# Fitting a nanobody to a Flavobacterium sorting-domain protein

How do you grip a surface that is part grease, part charge and part bare backbone? That was the problem posed by this site on a T9SS type A sorting domain-containing protein from Flavobacterium. Its strands mixed hydrophobic side chains with lysines, and an adjoining loop offered backbone groups for hydrogen bonding. Every structure here was predicted, and every effect on binding was computed from those models rather than measured.

The target sequence: AGVYTVDALVQMPNYNDLQLSATMTIDNATITGVMFNNGTFTYDGTAHSIFVSGTTAGATVIYTITDSQNNTQPGNSAVNVGVYTVTAIISMANYENLELQAILTIDNDLGISESEEETKISVYPNPFTDIIKVSKIENVKVIYVFDISGRLVRTLAPSTELNLSNLAQESYLLVIVMENNYKKSFKIIKK

The starting nanobody: QVQLQESGGGLVQAGGSLRLSCAASGSLSDLFAMGWYRQAPGKEREFVATIFWNGWPGYADSVKGRFTISRDNAKNTVYLQMNSLKPEDTAVYYCAVRLLDVDSPDPVTWYWGQGTQVTVSS

In silico complex, binder last:
């Protein structure tokens, strides 16, 4: 990439020299085809990492990782329970730098299930009339309900039954905040 | 604190398109949602679109199918693609950001931009 000048000197016997100049501009390209996916792992005392995918030869990837207390350090790995933001900066000659972020989650849901289905929180029924049931409340810190505009409409203590009879007939975002501050979210519809 | 800079407004003919941008800067570690509200002269500010941290969008009924919200997490920037614009879309459009602090008794903080004018002529 860059701005280049191409000069030409045309010479002929018995004629004055002709000097010509032109500019060629080559812009940096955009990096495409790179993905950075979130990763969730159960604490086991070992490091767990997330990686970008889809890079081509010649690309350089630099990672930083930020914990929930805003401590930032190099890398893309964590051991301790928490939610981490990993930033990847992808650089390649003649390309604009690409910055991607992904969430690395290490939770303390040790030994719960040989299946991810057994560790999932589900909410039902959906649509609901008055009550939404929550399948599991272990390690739930607080439950929020937001309307579609992002306004907080309810703050609820953890419970397997949530009385939402007083909400208007709309779609809402139910946010279940875990003790490690990981957020599980559900689009719910009141009828 | 959080600063918001909107851009992309202007004058457009009915049926036309505009793309709004809002770049957020400052203390963004608790960023929960970004979105757009609008206010026409003599009217209350009204919801247009929101995108939550998990990528889920919400739209007002009046703009569904015509407007698309998206975000670039690397730049902390939210975009509103507005297609098939109508004169009733004329308003000042405000970027809004919500931070969620689960340890606060008032856990949601709202930040607002200064607004960008959108005018749709017939």
């Amino acid at each position: 990439a860059g701005v280049y000048t191409v000069d030409a000197l045309v010479q002929m016997p018995n004629y004055n020299d002709l000097q010509l100049s032109a500019t060629m501009t080559i812009d940096n390209a955009t990096i495409t085809g790179v993905m950075f996916n979130n990763g969730t792992f159960t604490y086991d005392g070992t490091a767990h990492s997330i990686f970008v995918s889809g890079t081509t030869a010649g690309a350089t990837v630099i990672y930083t990782i930020t914990d929930s207390q805003n401590n930032t350090q190099p890398g893309n790995s964590a051991v301790n329970v928490g939610v981490y933001t990993v930033t990847a900066i992808i650089s390649m000659a003649n390309y604009e730098n690409l910055e991607l972020q992904a969430i690395l989650t290490i939770d303390n849901d040790l030994g719960i299930s040989e299946s991810e289905e057994e560790t999932k929180i589900s909410v039902y029924p959906n649509p609901f009339t008055d009550i939404i049931k929550v399948s599991k409340i272990e390690n739930v810190k607080v439950i929020y309900v937001f309307d579609i505009s992002g306004r907080l409409v309810r703050t609820l203590a953890p419970s397997t039954e949530l009385n939402l009879s007083n909400l208007a007939q709309e779609s809402y975002l139910l946010v279940i905040v875990m003790e490690n501050n990981y957020k599980k979210s559900f689009k719910i519809i009141k009828k | 604190q959080v600063q918001l800079q909107e851009s992309g407004g202007g004058l457009v003919q009915a049926g036309g398109s505009l793309r709004l941008s809002c770049a957020a800067s400052g203390s963004l570690s608790d960023l929960f949602a970004m979105g757009w509200y609008r206010q026409a002269p003599g009217k209350e500010r009204e919801f247009v679109a929101t995108i939550f941290w998990n990528g889920w969008p919400g739209y007002a009924d009046s703009v569904k199918g015509r407007f698309t919200i998206s975000r670039d997490n690397a730049k902390n920037t939210v975009y509103l693609q507005m297609n098939s614009l109508k004169p009733e879309d004329t308003a000042v459009y405000y970027c809004a950001v919500r931070l969620l602090d689960v340890d606060s008794p008032d856990p949601v903080t709202w930040y607002w931009g200064q607004g960008t004018q959108v005018t749709v002529s017939s």

Numbering ran sequentially along each chain, without an antibody scheme. In the starting model, the binder's Y37, T50 and R98 hydrogen-bonded to the backbone of target S149. Aromatic residues from CDR1 and CDR2 lay against target F146, L173 and V175, while CDR3 covered target Y144 and L152 and formed a salt bridge with K141. Each design added mutations to the best design so far, initially this one.

## 1. F52Y/V102N

Introduced into the starting nanobody, F52Y/V102N produced a predicted loss in binding. In CDR2, Y52 kept the phenylalanine's contacts with target G150 and L173, added F146, and hydrogen-bonded to the D147 and G150 backbone. In CDR3, N102 gained a bond to target N181. But the binder shifted and its T50 lost the bond to S149, so the new bonds may not have repaid the disturbance. We dropped the pair.

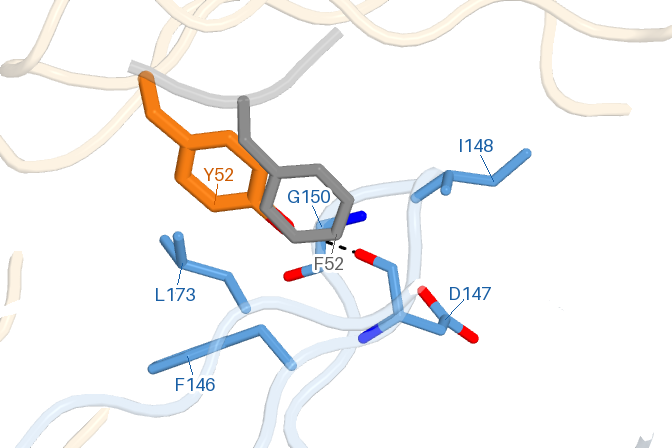
F52Y beside target F146, D147, G150 and L173, with the old side chain gray, the new one orange and target residues blue. Dashes in these pictures mark polar contacts in a single prediction; the discussion ignores those that don't recur across predictions.

## 2. P57I/D103E

Relative to the start, P57I/D103E made an equivalent predicted binder. CDR2 position 57 had no steady contact either way. In CDR3, the longer E103 kept the salt bridge to target K141 and also reached N181, to no evident benefit. The starting design stayed.

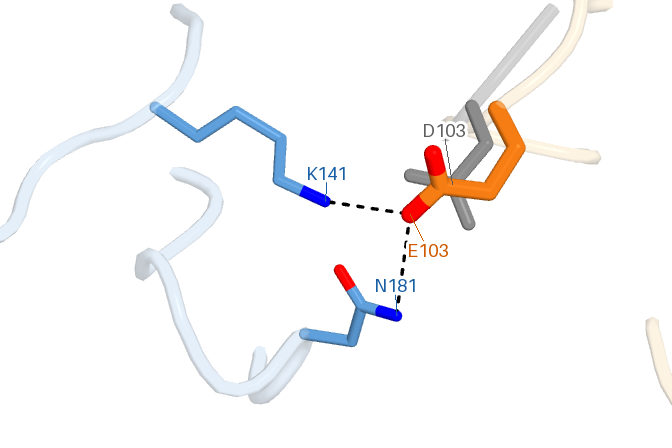
D103E with target K141 and N181, the old binder overlaid on the new pose.

## 3. W56Y/G58P

Predicted binding under W56Y/G58P was improved. In CDR2, Y56 kept the tryptophan's contacts with target L173 and K187, while P58 rested against I148, which glycine had only grazed. The binder's T50 also gained a bond to the I148 backbone. Proline may have added nonpolar contact and stiffened the loop, though neither mutation was tested alone. This became the best design so far.

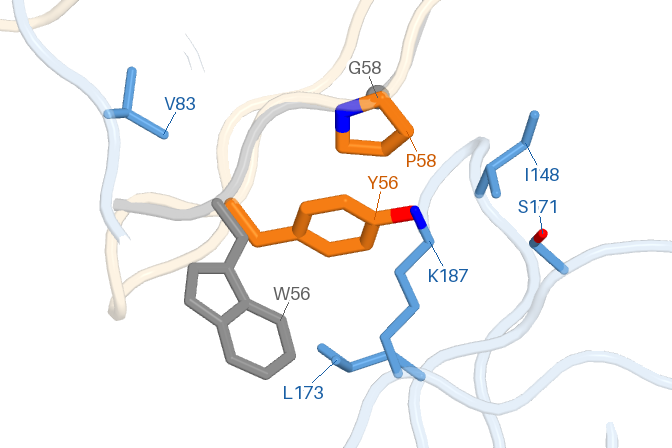
W56Y/G58P near target I148, L173 and K187, the old binder overlaid on the new pose.

## 4. F32Q/N54Y

For F32Q/N54Y, predicted affinity was severely compromised. In CDR1, F32 had lain against target F146 and K183, and in CDR2, N54 had hydrogen-bonded to S185. The mutant could not be placed reliably on the target, so its contacts told us nothing, and we discarded it.

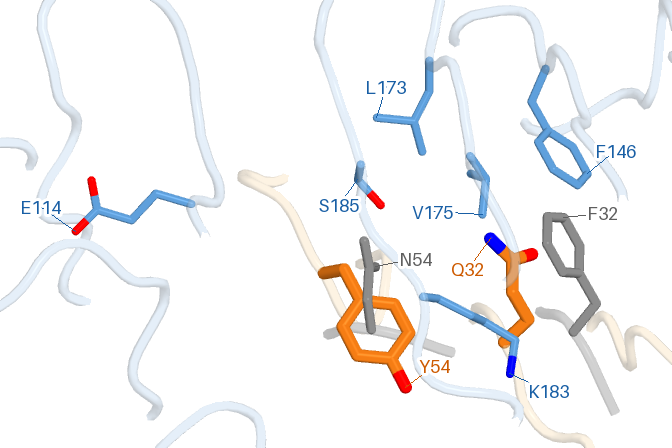
N54Y and F32Q with target F146, L173, V175, K183 and S185.

## 5. T50V/V108H

Set against the best design so far, T50V/V108H was predicted to underperform it by a wide margin. Valine resembles threonine without the hydroxyl, and V50 lost the bonds to the target's I148 and S149 backbone. In CDR3, the more polar H108 kept target L152 but lost F146, and the binder's R98 let go of S149. Either mutation could have been costly, and neither was kept.

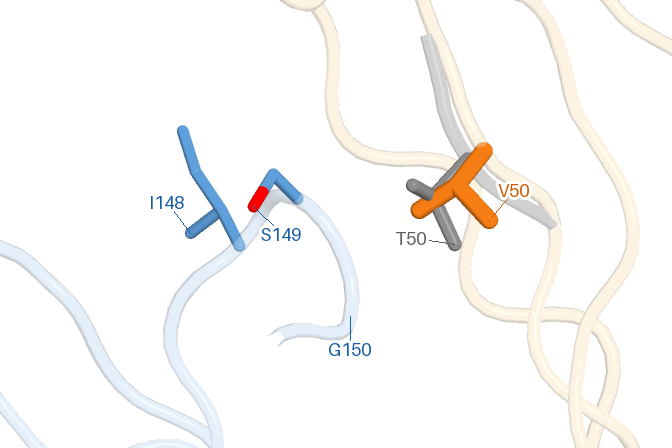
T50V beside target I148, S149 and G150, the old binder overlaid on the new pose.

## 6. F32N/D103M

There was reason to expect that F32N/D103M made binding much weaker. The small, polar N32 lost target F146 and only brushed K183, while uncharged M103 could not form the salt bridge to K141. A hydrophobic contact and a charge pair went together, so we could not divide the blame. We left both behind.

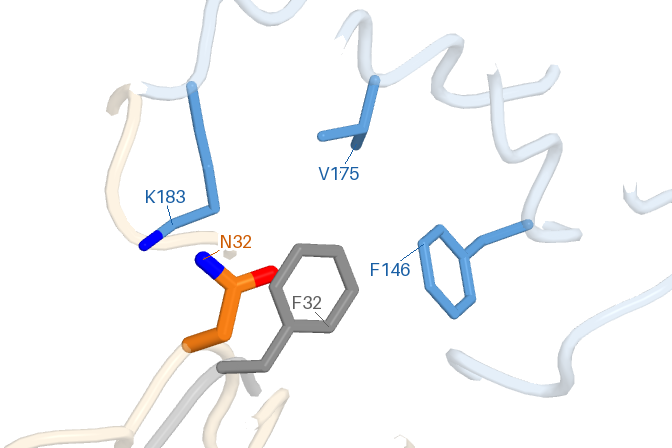
F32N with target F146, V175 and K183.

## 7. Y59L/V108L

Introduced into the best design so far, Y59L/V108L produced no net change in predicted binding. CDR2 position 59 only skimmed target I148 before and after. L108 covered target F146 and L152 as valine had, suggesting room for a larger aliphatic group but no reward. The pair was not adopted.

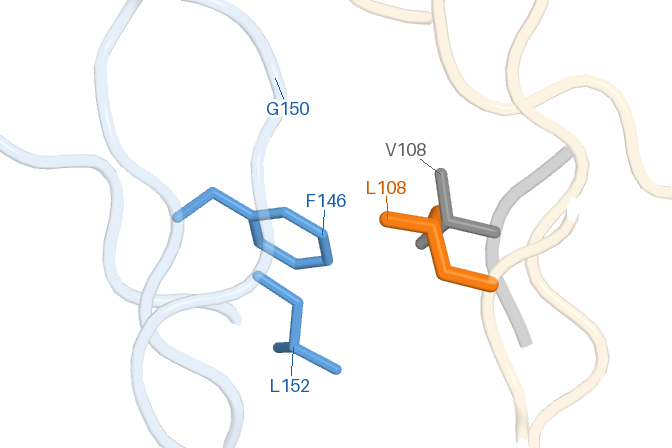
V108L against target F146, G150 and L152.

## 8. Y56R

Relative to the best design so far, Y56R made a poorer predicted binder. Arginine traded the ring's contacts with target L173 and K187 for a hydrogen bond to S185. A flexible cation was probably ill suited to lying between a leucine and a lysine, and the binder's T50 also lost its bond to I148. Tyrosine stayed.

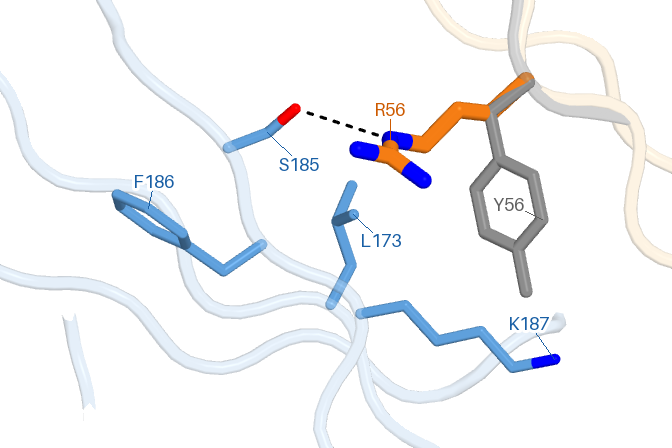
Y56R near target L173, S185 and K187, the old binder overlaid on the new pose.

## 9. N54K

Predicted binding under N54K was impaired. Asparagine had hydrogen-bonded to target S185, whereas lysine made only glancing contact with target L110 and E114, outside the main site. The long side chain apparently gave up a bond without replacing it, so we kept asparagine.

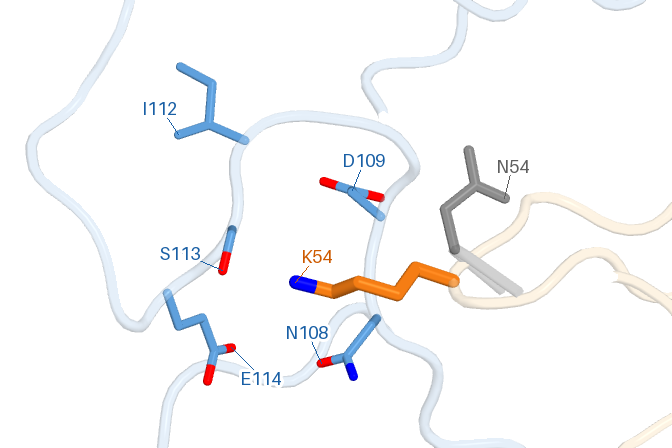
N54K near target D109, S113 and E114, the old binder overlaid on the new pose.

## 10. F32L/Y56N

With F32L/Y56N, predicted affinity fell sharply. L32 still met target F146 but lost K183, while N56 lost K187 and scarcely reached L173. The binder's L100 also came off F146. Removing both rings plausibly left too little surface against the strands, and the design was set aside.

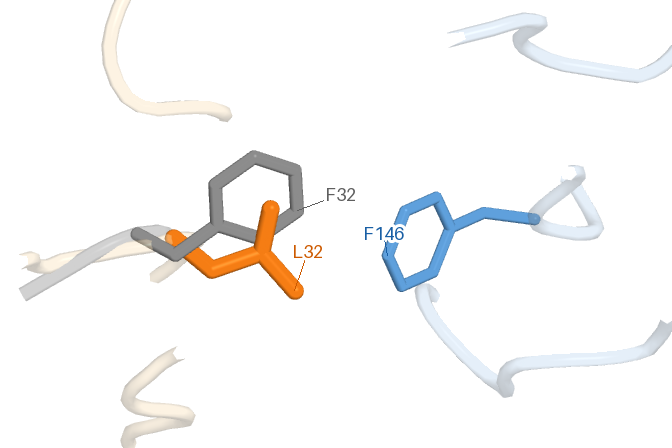
F32L beside target F146, the old binder overlaid on the new pose.

## 11. Y59F

Y59F was predicted to match the best design so far. With or without its hydroxyl, the ring hardly met target I148, which fitted a position at the margin of the interface. We stayed with tyrosine.

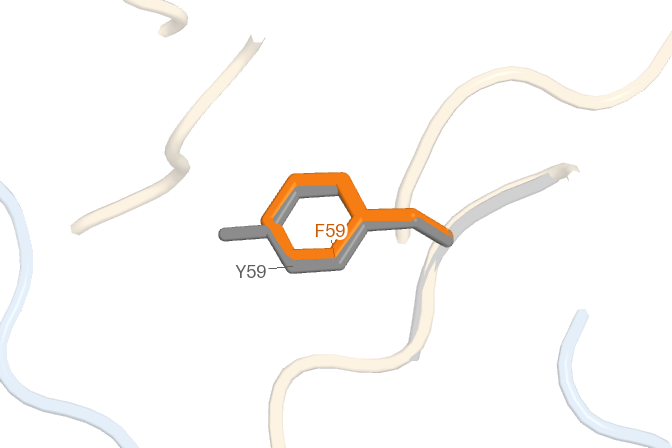
Y59F, the old binder overlaid on the new pose, with no target residue close enough to draw.

## 12. V108M

We could expect V108M to make binding neither stronger nor weaker. Methionine covered target F146 and L152, as valine and leucine had. This patch seemed to care more about nonpolar character than exact shape, and valine remained.

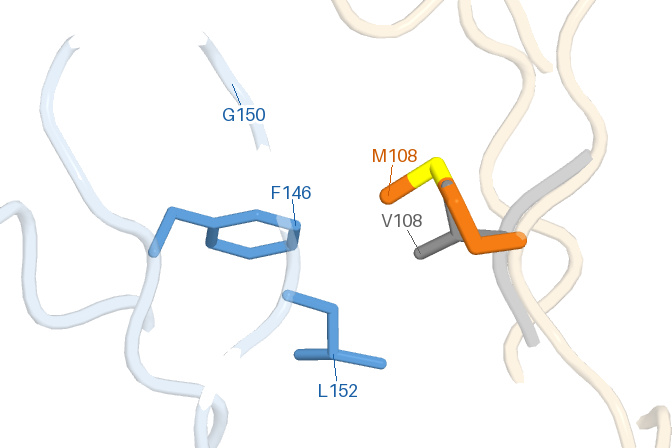
V108M against target F146, G150 and L152, the old binder overlaid on the new pose.

## 13. W53Y

Introduced into the best design so far, W53Y produced a predicted gain in binding. This CDR2 tyrosine gave up target V175 but stayed against K183 and S185, and it hydrogen-bonded to S185 as the binder's N54 released it. A ring with a hydroxyl may have suited this partly polar stretch of strand. We carried Y53 forward.

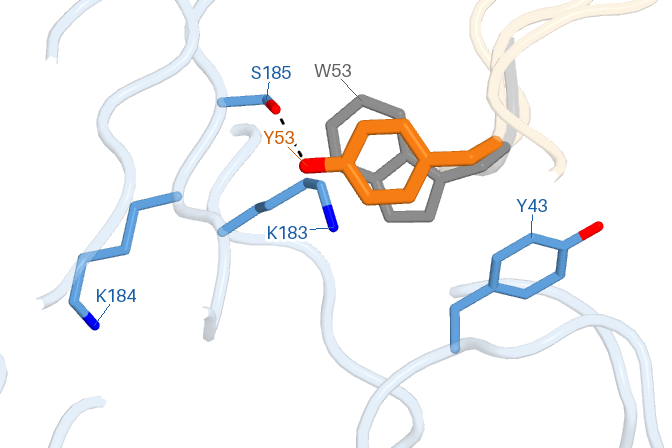
W53Y near target K183, K184 and S185, the old binder overlaid on the new pose.

## 14. F52Y

Relative to that new design, F52Y alone made a poorer predicted binder. Phenylalanine had nestled among target F146, I148, G150 and L173, and tyrosine kept only L173. The binder's T50 lost its bonds to the target loop. As in design 1, the hydroxyl seemed to unsettle that neighbor, so F52 stayed.

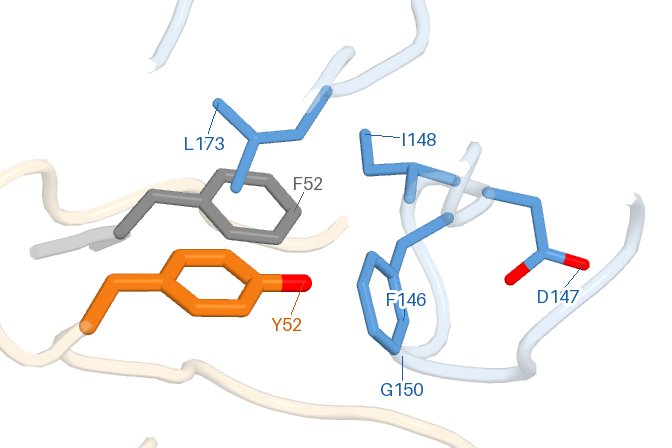
F52Y among target F146, D147, I148, G150 and L173.

## 15. F52N

Predicted binding under F52N was greatly impaired. Of the phenylalanine's partners, asparagine retained only a faint touch of target L173, and the binder's T50 again lost its backbone bonds. A small amide presumably could not fill this hydrophobic space, and we rejected it.

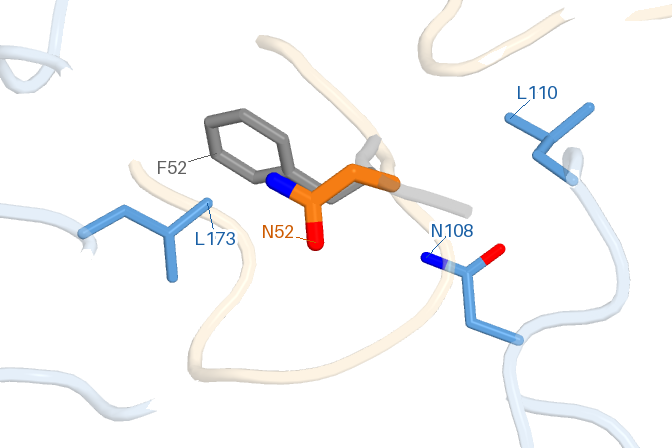
F52N with target N108, L110 and L173, the old binder overlaid on the new pose.

## 16. F52V/W110M

For F52V/W110M, predicted affinity was heavily compromised. V52 only grazed target L173 and S185, and the binder's T50 bonds disappeared once more. In CDR3, W110 had covered target G150 and R151, but methionine hardly reached G150. Being nonpolar may not have been enough at position 52, though the second mutation clouded that inference. Neither was kept.

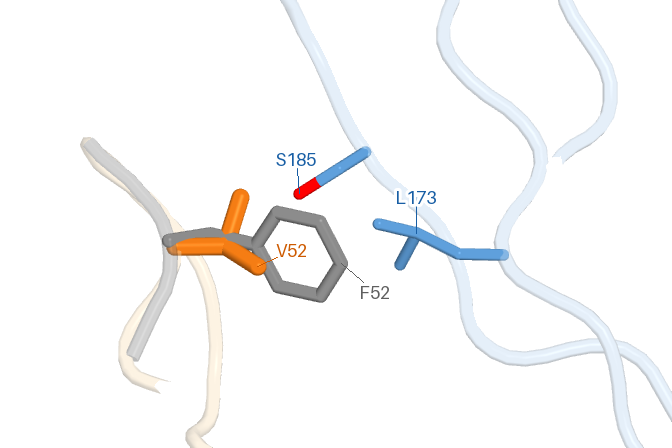
F52V near target L173 and S185, the old binder overlaid on the new pose.

## 17. Y53W/R98L

Y53W/R98L stood roughly level with the best design so far in predicted binding. W53 regained target V175, and the binder's N54 took back the bond to S185. In CDR3, L98 stayed against target G150 but lost arginine's bond to the S149 backbone. The contacts did not explain why undoing an earlier gain and losing that bond cost so little. Y53 and R98 remained.

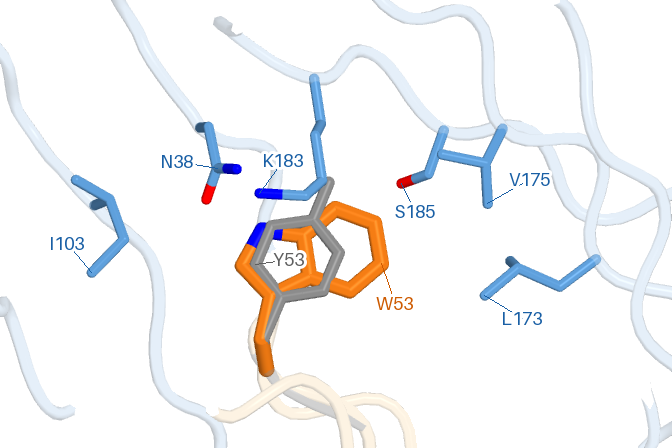
Y53W with target L173, V175, K183 and S185, the old binder overlaid on the new pose.

## 18. Y56W/V102P

There was reason to expect that Y56W/V102P made binding stronger. Y56 had by now been resting only on target K187, whereas tryptophan also spanned I148, S171, Y172 and L173. P102 kept valine's contact with target V177, and the binder's D103 gained a bond to N181, although T50 lost its bond to S149. The broader ring or a stiffer CDR3 could have been responsible, and we kept both.

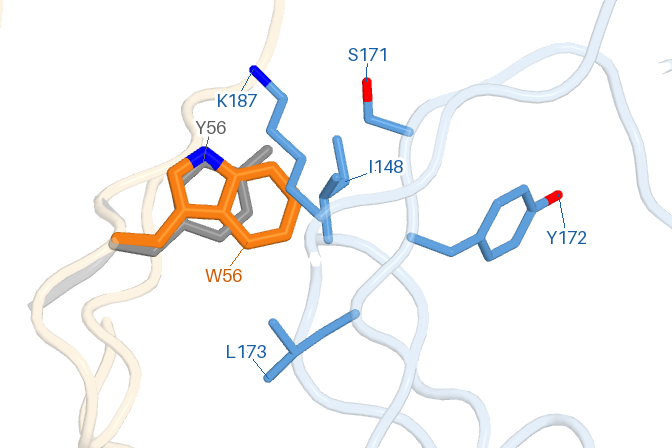
Y56W against target I148, S171, Y172, L173 and K187, the old binder overlaid on the new pose.

## What this target wanted

Design 18 was the best overall, with a confidently modelled interface and far better predicted binding than the start. Its net mutations were W53Y/G58P/V102P, since position 56 had returned to tryptophan.

The final sequence: QVQLQESGGGLVQAGGSLRLSCAASGSLSDLFAMGWYRQAPGKEREFVATIFYNGWPPYADSVKGRFTISRDNAKNTVYLQMNSLKPEDTAVYYCAVRLLDPDSPDPVTWYWGQGTQVTVSS

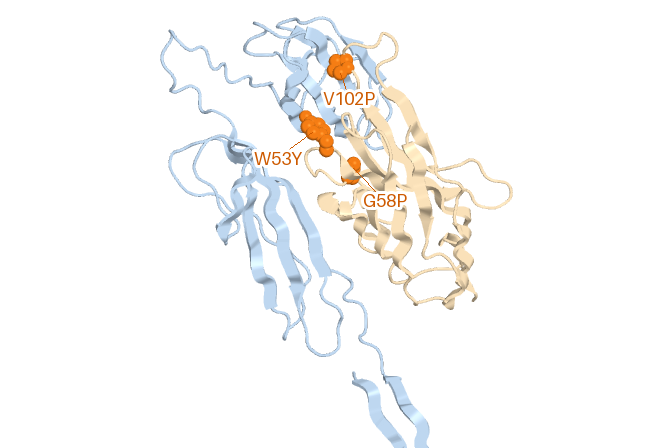
The final complex, with the target pale blue, the binder pale orange and side chains that differ from the start as orange spheres.

So what did the predictions favor? First, rings over the target's F146 and L173. The clearest case was the binder's F52, where every replacement tried came with poorer predicted binding. Position 56 did best with an aromatic residue beside target K187, and designs lacking F32 fared badly, though each carried another mutation. Position 53 favored tyrosine against target K183 and S185.

Second, the better designs held the target's I148–S149 backbone through the binder's Y37, T50 and R98, although R98 appeared replaceable in one pairing. They kept an acid at 103 facing target K141 and an aliphatic residue at 108 over F146 and L152. Prolines at 58 and 102 accompanied gains, while positions 57 and 59 offered little.

The predictions argued against lysine at 54, arginine at 56, small polar residues in place of the central rings, and any new hydrogen bond bought at the expense of the hydrophobic fit.